Seventeen designs against a BON domain: a walk through the swaps

The target was a BON domain-containing protein from Kineococcus, and its sequence, possibly one domain of the protein, was: MEPLIVQRLRDAAEDRRVDPDRTADVTLHLIGGRSLTGSVLAVEDGAAYLDLTGVPTVVDLTTIVAAD
The binder was a nanobody, numbered here by simple count along the chain, and it started as: EVQLVESGGGVVQPGGSLRLSCAASGSIRGLLAMAWYRQAPGKQRELVALIESGGRTKSADSVKGRFTISRVNAKDTVYLQMNSLRPEDTALYYCYMDEVRPGRYEEYWGQGTLVTVSS

A model of the two together, with the target as the first chain:
Amino acid sequence: MEPLIVQRLRDAAEDRRVDPDRTADVTLHLIGGRSLTGSVLAVEDGAAYLDLTGVPTVVDLTTIVAAD
Amino acid sequence: EVQLVESGGGVVQPGGSLRLSCAASGSIRGLLAMAWYRQAPGKQRELVALIESGGRTKSADSVKGRFTISRVNAKDTVYLQMNSLRPEDTALYYCYMDEVRPGRYEEYWGQGTLVTVSS
């Protein structure tokens, strides 16, 4: 069983694939208090891939403390 | 960069069948997902069918039982078998594939092939 945060990110990536024009952004809260907001493109190899206003960004899953 | 070329679209009567093909310019082994999307005039693009690298498939409810996605890795080609076609299936159909490379996410889209279902 994967952690709930990781499952939420996988669900968000799937939702984007199902409805690419209407998928809501996700906010990731990271260790150290930083936040990133974007659409989830994929979850693979221990990382989440986000699109931050057209800039693909890679986030190590172990650094994510919450996802909204 | 992978380039995708769709073929097989055309005009068909209701109840007919078509088979769409999407040839990739590179290996489709190791891709995350391969899919077909469609967009009719004035509507948002919607997923039709998807096949994951592990072979699991997903289809839109509107096409379940009628459309089947498949792939042949040796030919680097993905197919959409469309049976029992209806006028509401009329759309531009796009092939889609994505992959993760070290440190980056890549998406590939075809130019689309038109399917028209009319009497």
């Amino acid at each position: 069983m994967e952690p709930l945060i990781v499952q939420r990110l996988r669900d968000a990536a799937e939702d984007r694939r199902v409805d690419p024009d209407r998928t809501a952004d996700v906010t990731l809260h990271l260790i150290g208090g930083r936040s990133l907001t974007g659409s989830v493109l994929a979850v693979e190899d221990g990382a989440a891939y986000l699109d931050l206003t057209g800039v693909p960004t890679v986030v190590d899953l172990t650094t994510i403390v919450a996802a909204d | 960069e992978v380039q995708l070329v769709e073929s097989g679209g055309g005009v068909v009567q209701p109840g007919g069948s078509l088979r769409l093909s999407c040839a990739a310019s590179g290996s489709i082994r190791g891709l995350l997902a391969m899919a077909w999307y469609r967009q009719a005039p004035g509507k948002q693009r919607e997923l039709v069918a998807l096949i994951e690298s592990g072979g699991r498939t997903k289809s839109a409810d509107s096409v379940k039982g009628r459309f089947t996605i498949s792939r042949v890795n040796a030919k680097d080609t993905v197919y959409l078998q469309m049976n029992s076609l209806r006028p509401e299936d009329t759309a531009l159909y796009y092939c889609y594939m994505d992959e993760v490379r070290p440190g980056r996410y890549e998406e590939y889209w075809g130019q689309g092939t038109l399917v028209t279902v009319s009497s």
Everything that follows, structures and outcomes alike, was computed, and no experiment has tested it.

The first design carried four swaps in CDR3, the third binding loop: Y96L + G103Y + R104Q + Y105P. It ranked lower than the starting design, so the start remained the working design. Neither version gave a pose firm enough to read contacts from, so the structure could not say which swap hurt. In general terms, the set took away two tyrosines and a positive charge, added a tyrosine at 103, and put a stiff proline at 105.

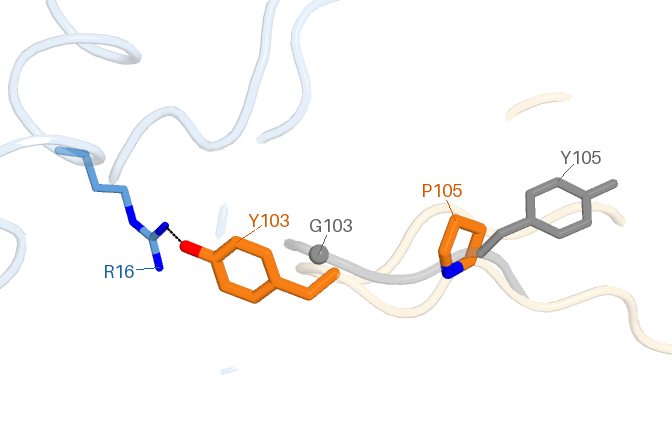
Close-up of Y105P and G103Y, with the old binder laid onto the new pose and the target's R16 drawn; the old side chains are gray, the new ones orange and the target's residue blue. These views use one predicted model apiece and draw its polar contacts as dashes; the discussion ignores those that don't recur across predictions.

Next came a single swap in the same loop, D98E. It was predicted to weaken binding, and the working design stayed as it was. Aspartate and glutamate carry the same negative charge, and glutamate is longer by one carbon. Charge alone therefore could not account for the drop, though reach might. Without a dependable pose, that was as far as the reading went.

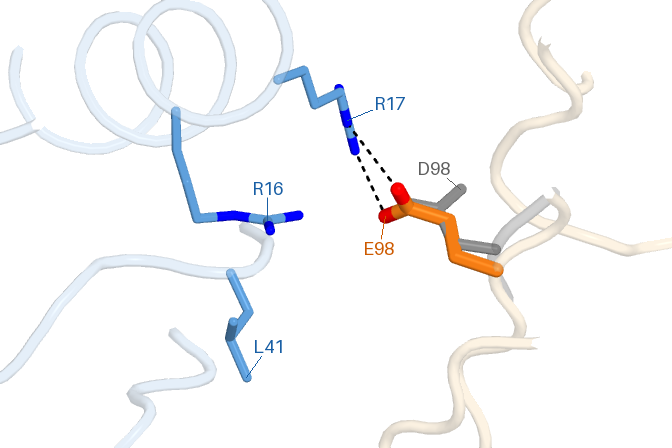
Close-up of D98E, with the target's R16, R17 and L41 drawn.

The third design changed one tyrosine, Y105H. Predicted affinity decreased, and Y105 was kept. Histidine is still aromatic, but it is smaller than tyrosine and lacks the hydroxyl group. Either difference could have mattered, and no trustworthy contacts were available to choose between them.

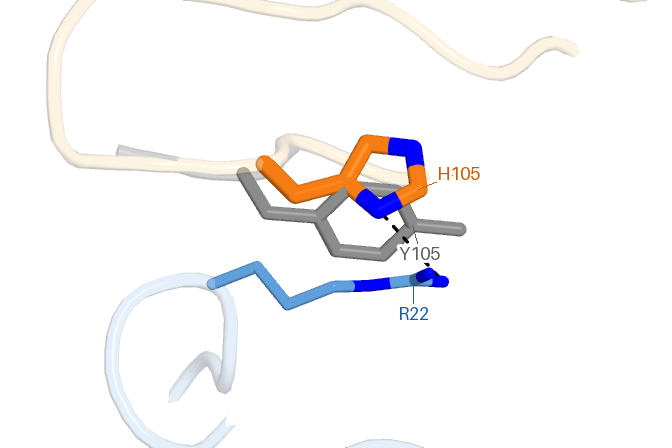
Close-up of Y105H, with the old binder laid onto the new pose and the target's R22 drawn.

The fourth design spread its swaps over all three loops: L32D + A33R in CDR1, K58M in CDR2 and R101D in CDR3. This one also ranked lower, and none of the four was carried forward. The set reworked the binder's charge pattern, adding acids at 32 and 101, a base at 33, and removing a base at 58. With the pose still uncertain, the blame could not be divided among them.

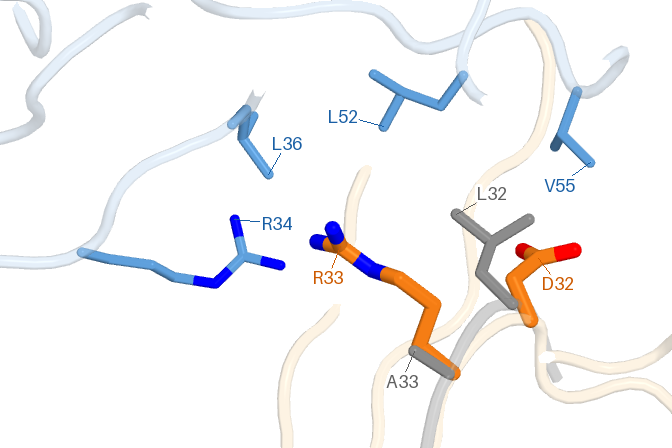
Close-up of A33R and L32D, with the old binder laid onto the new pose and the target's R34, L36, L52 and V55 drawn.

The fifth design returned to CDR3 with D98Y + Y105V + E107D. It was predicted to bind less well than the working design, which stayed unchanged. Here 98 lost its negative charge and 105 lost its aromatic ring, while 107 kept its charge on a shorter side chain. The contacts could not be read, and three swaps at once left the cause open.

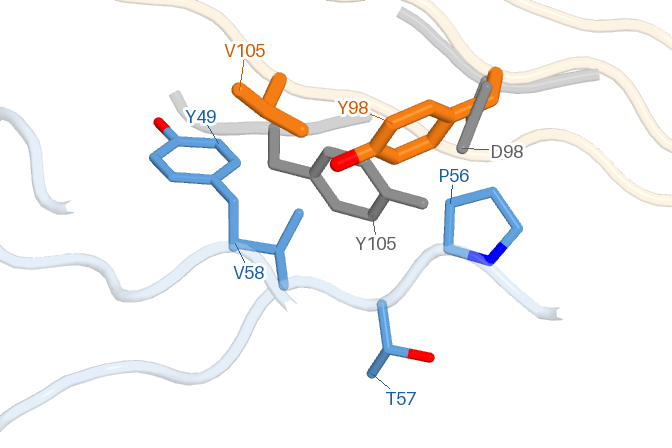
Close-up of Y105V and D98Y, with the old binder laid onto the new pose and the target's Y49, P56, T57 and V58 drawn.

The sixth design took one of those swaps by itself, Y105V. It too ranked lower, so Y105 stayed. This showed that valine at 105 was predicted to be unfavorable even without the other two changes. Valine has neither the ring nor the hydroxyl of tyrosine, and histidine, which had also lost, has a ring but no hydroxyl. A need for the whole tyrosine would fit both results, though that remained an inference.

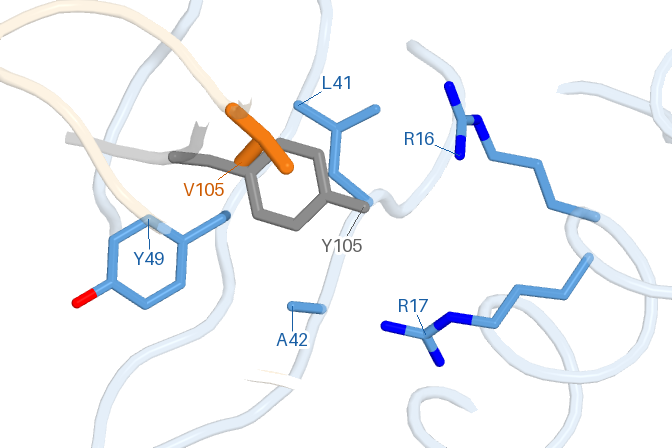
Close-up of Y105V, with the target's R16, R17, L41, A42 and Y49 drawn.

The seventh design was E106L, near the end of CDR3. It ranked far higher than the start and became the new working design, so L106 was carried forward. The swap replaced a negative charge with a greasy side chain. With it came a pose clear enough to read, yet L106 itself made no lasting contact with the target. The contacts therefore did not explain the large gain, and any benefit may have been indirect.

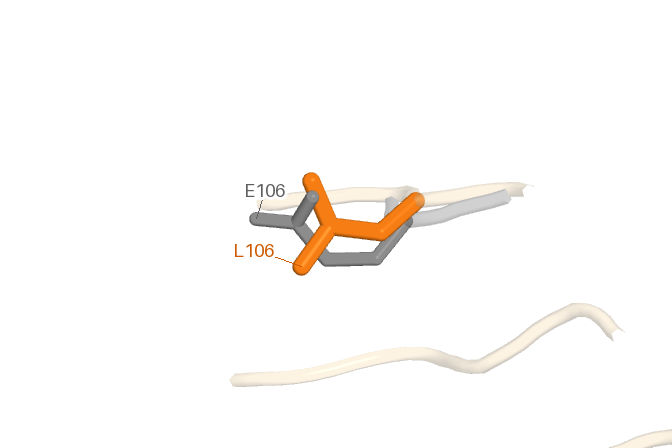
Close-up of E106L, with no target residue close enough to be drawn.

The eighth design tried D98E again, now alongside L106. Predicted affinity decreased sharply, and D98 was kept. In the working design, D98 formed a salt bridge with the target's R17, a sensible pairing of opposite charges. Glutamate could in principle make the same pairing, but the model lost its firm pose. The extra length may have been poorly accommodated in this setting.

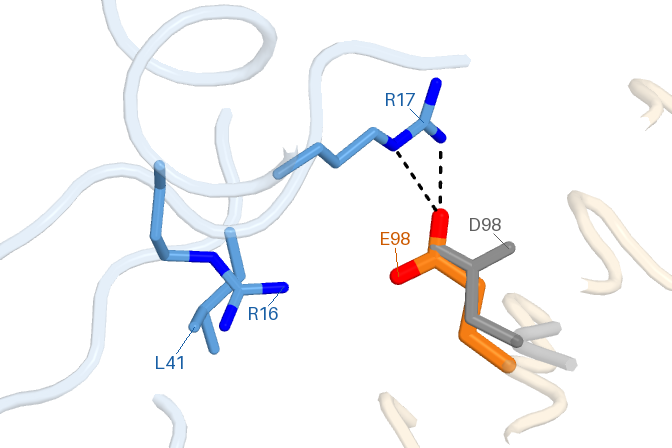
Close-up of D98E, with the target's R16, R17 and L41 drawn.

The ninth design put that same swap in company: D98E + V100I + P102R + G103R. It ranked higher, and all four swaps joined the working design. E98 now kept the salt bridge with the target's R17, and I100 packed against the target's E44 and Y49 just as V100 had. At 103, a glycine with only slight contact to Y49 and V58 gave way to an arginine in a salt bridge with the target's D60. R102 found no stable partner. Elsewhere, the backbone of the binder's R45 hydrogen-bonded to D21, and the binder's E52 formed a salt bridge with R17. The new charge pairing at 103 was a plausible contributor, but the four swaps were never separated. What the design did show was that glutamate at 98 could be tolerated in the right surroundings.

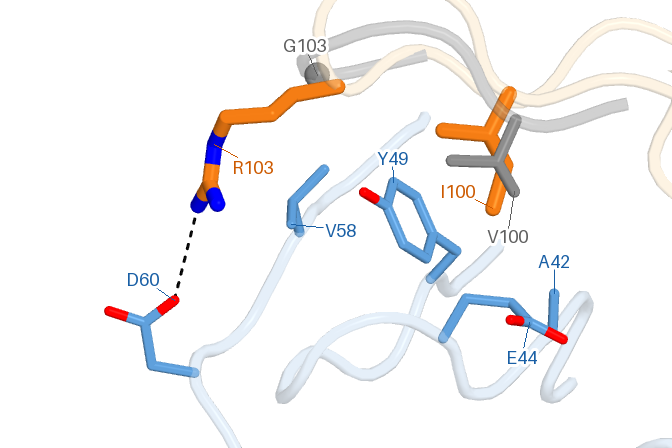
Close-up of V100I and G103R, with the target's A42, E44, Y49, V58 and D60 drawn.

The tenth design made three more CDR3 changes, I100L + R103G + Y105K. It was predicted to weaken binding greatly, and the working design held. Before the swaps, I100 packed on E44 and Y49, and R103 paired with D60. Y105 hydrogen-bonded to the target's R16 and packed on L41, A42 and Y49. Afterward, no contact could be relied on. Lysine at 105 would have brought a positive charge toward R16, and glycine at 103 had no charge to offer D60. Either could have hurt, and the leucine at 100 could not be judged separately.

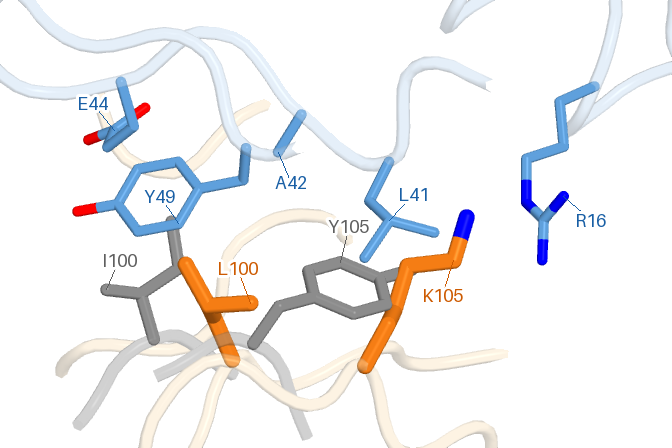
Close-up of Y105K and I100L, with the target's R16, L41, A42, E44 and Y49 drawn.

The eleventh design changed one residue in each loop: A33M + L50G + I100D. It ranked far lower, and none of the three was kept. A33 had only grazed the target's R17, while L50 packed on that same residue and I100 packed on E44 and Y49. The new pose was too uncertain to compare. An aspartate at 100 would have put a negative charge where a greasy side chain lay beside the acidic E44, which looks unfavorable, and glycine at 50 gave up a side chain that had been in use.

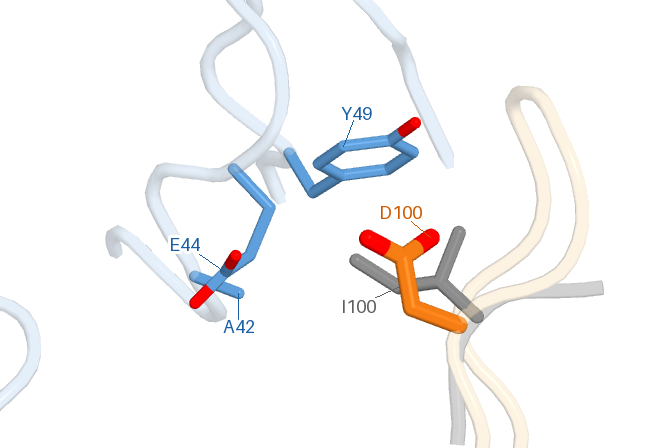
Close-up of I100D, with the variant laid onto the earlier design's pose and the target's A42, E44 and Y49 drawn.

The twelfth design was the single swap I100V, which undid one of the changes made earlier. Predicted affinity decreased, and I100 stayed. This time the pose held. V100 still packed on the target's Y49 but no longer on E44, which fits valine being the smaller side chain. Two shifts appeared in CDR2 as well: the binder's E52 came close to E14, a like charge, and K58 packed on E14. Since only one residue had changed, the preference for isoleucine over valine was isolated here.

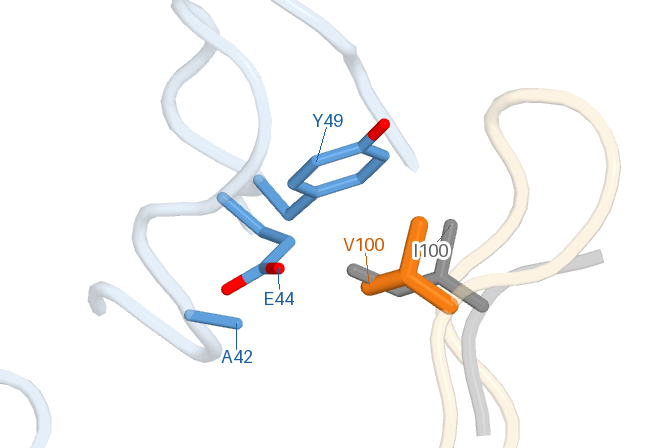
Close-up of I100V, with the target's A42, E44 and Y49 drawn.

The thirteenth design combined L32H + E52Q + K58R + Y105L. It ranked far below the working design, and all four swaps were dropped. H32 actually gained a hydrogen bond to the target's E44 while keeping its packing there. Q52, being uncharged, lost the salt bridge that E52 had made with R17. R58 kept the pairing with E14 but sat close to R17, a like charge. L105 still packed on L41 and Y49, yet lost the hydrogen bond to R16 and the contact with A42. R103 also picked up packing on V58. The losses at 52 and 105 were the likeliest trouble, though the design did not separate them.

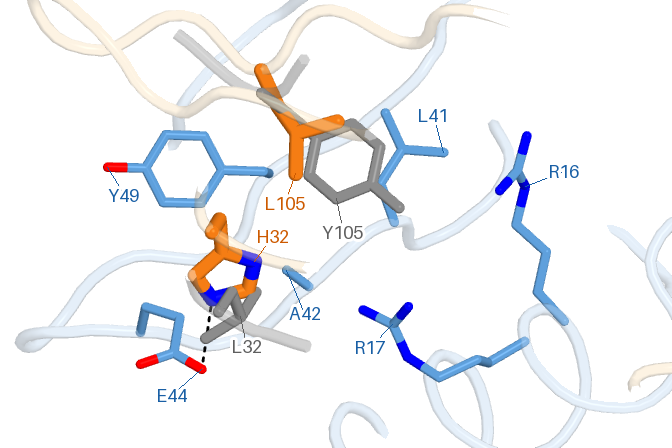
Close-up of Y105L and L32H, with the target's R16, R17, L41, A42, E44 and Y49 drawn.

The fourteenth design was K58D + Y96Q + E98Y + R103K. It was predicted to bind much more weakly, and the working design did not move. Three of the four positions had been making salt bridges: K58 with the target's E14, E98 with R17, and R103 with D60. Y96 had made only glancing contact with R16. K58D reversed a charge facing an acid, and E98Y removed the charge facing R17. Those two changes offer a natural explanation. R103K kept its positive charge, so its part was harder to guess, and the new pose was not clear enough to help.

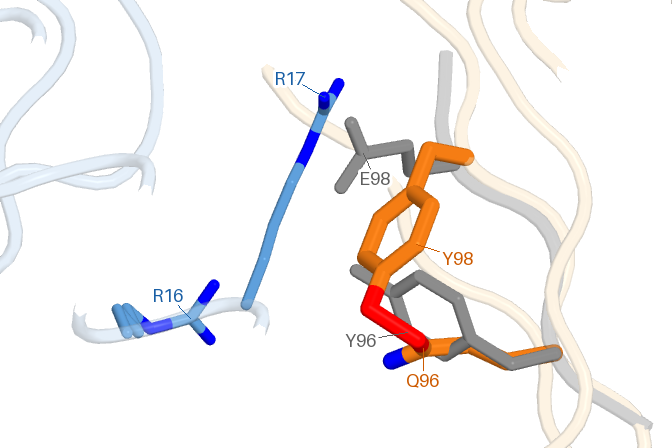
Close-up of E98Y and Y96Q, with the variant laid onto the earlier design's pose and the target's R16 and R17 drawn.

The fifteenth design was R29D + A33L + E99Q. It ranked higher, and all three swaps entered the working design. Only one of them touched the target: L33 packed on R17, where A33 had barely reached. D29 and Q99, like the residues they replaced, made no stable contact. Around them the interface shifted. The binder's Q44 hydrogen-bonded to D21 and R56 formed a salt bridge with E14, while E52 lay near E14, a like charge. Y37 lost its packing on R17 and P20, and the backbone bond from R45 to D21 was gone. The larger greasy side chain at 33 may have helped, but the credit was shared among three swaps.

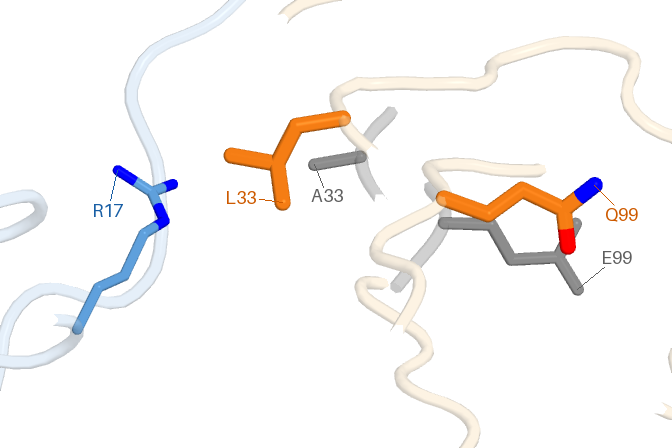
Close-up of A33L and E99Q, with the target's R17 drawn.

The sixteenth design trimmed three charged side chains in CDR3: E98S + R103G + R104S. Predicted affinity fell by a large margin, and the working design was kept. E98 had bridged to both R16 and R17 and packed on R17, whereas S98 held no lasting contact. G103 gave up the salt bridge with D60 for a faint touch on Y49 and V58, and S104 lost a slight contact with Y49. The binder's Q44 and R56 also lost their bonds to D21 and E14. E107 gained a salt bridge with R16 and Y37 packed on P20, but these did not make up the difference. Losing the charges at 98 and 103 together is a reasonable explanation.

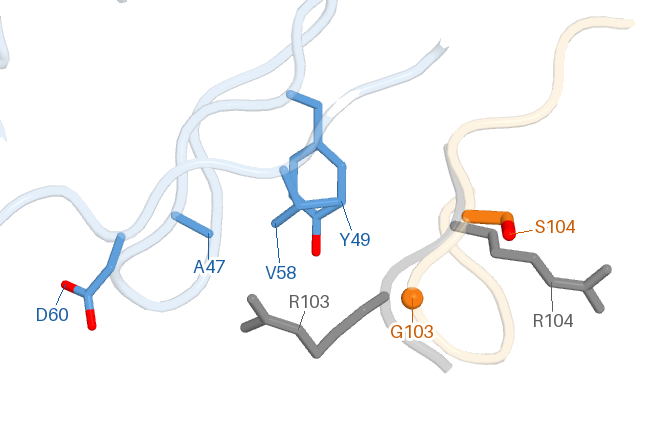
Close-up of R103G and R104S, with the target's A47, Y49, V58 and D60 drawn.

The seventeenth design was L33A + E98D + R103G + Y105L. It ranked far lower, and nothing from it was kept. The swaps fell on L33's packing against R17, E98's pairing with R16 and R17, R103's salt bridge with D60, and Y105's mixed contacts with R16, L41, A42 and Y49. No dependable pose came back. Aspartate kept the charge at 98, so the shrunken side chain at 33, the missing charge at 103 and the lost hydroxyl at 105 were easier suspects, without any one being singled out.

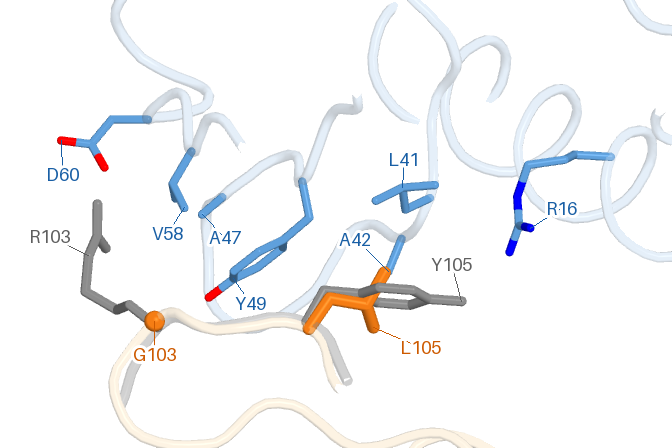
Close-up of Y105L and R103G, with the variant laid onto the earlier design's pose and the target's R16, L41, A42, A47, Y49, V58 and D60 drawn.

That was the last design. The best overall was the fifteenth, which carried R29D + A33L + D98E + E99Q + V100I + P102R + G103R + E106L relative to the start and ranked far higher than it: EVQLVESGGGVVQPGGSLRLSCAASGSIDGLLLMAWYRQAPGKQRELVALIESGGRTKSADSVKGRFTISRVNAKDTVYLQMNSLRPEDTALYYCYMEQIRRRRYLEYWGQGTLVTVSS

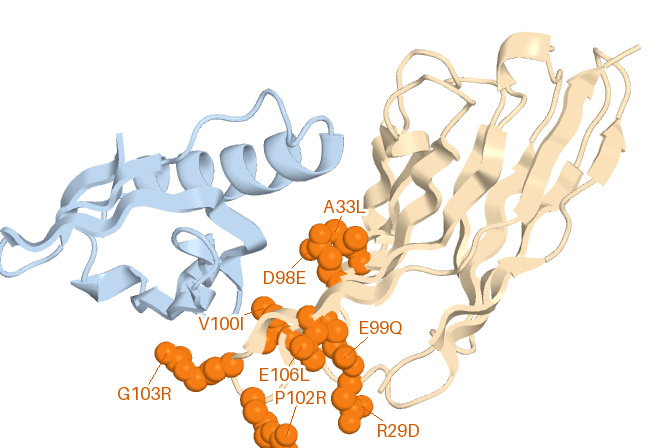
The whole final complex, with the target pale blue, the binder pale orange and the side chains that differ from the start shown as orange spheres.

What, then, did this target want from a binder? The predictions favored a CDR3 that matched its mixture of charged and greasy surface. Position 105 gave the steadiest lesson: tyrosine, which bonded to R16 and packed on L41, A42 and Y49, was never bettered. Histidine and valine each lost alone, while proline, lysine and leucine lost in company. Position 100 favored isoleucine against E44 and Y49. Valine was worse by itself, and leucine and aspartate appeared only in losing sets.

Position 98 favored an acid facing R16 and R17, but the choice of acid depended on its surroundings, since glutamate lost twice alone and succeeded only with partners. Position 103 appeared to favor arginine opposite D60, and glycine or lysine there came only in designs that fell far back. At 33, leucine against R17 looked useful, though it was never tested alone. At 58, a basic residue near E14 seemed sensible, with lysine the one to keep. At 106, leucine brought a large predicted gain that its contacts did not explain.

The things to avoid were removing the charges that face R16, R17 and D60, shrinking or charging the greasy contact at 100, and replacing Y105. One question stayed open: E52 ended near E14, a like charge, and the only swap tried there, to glutamine, came within a losing set.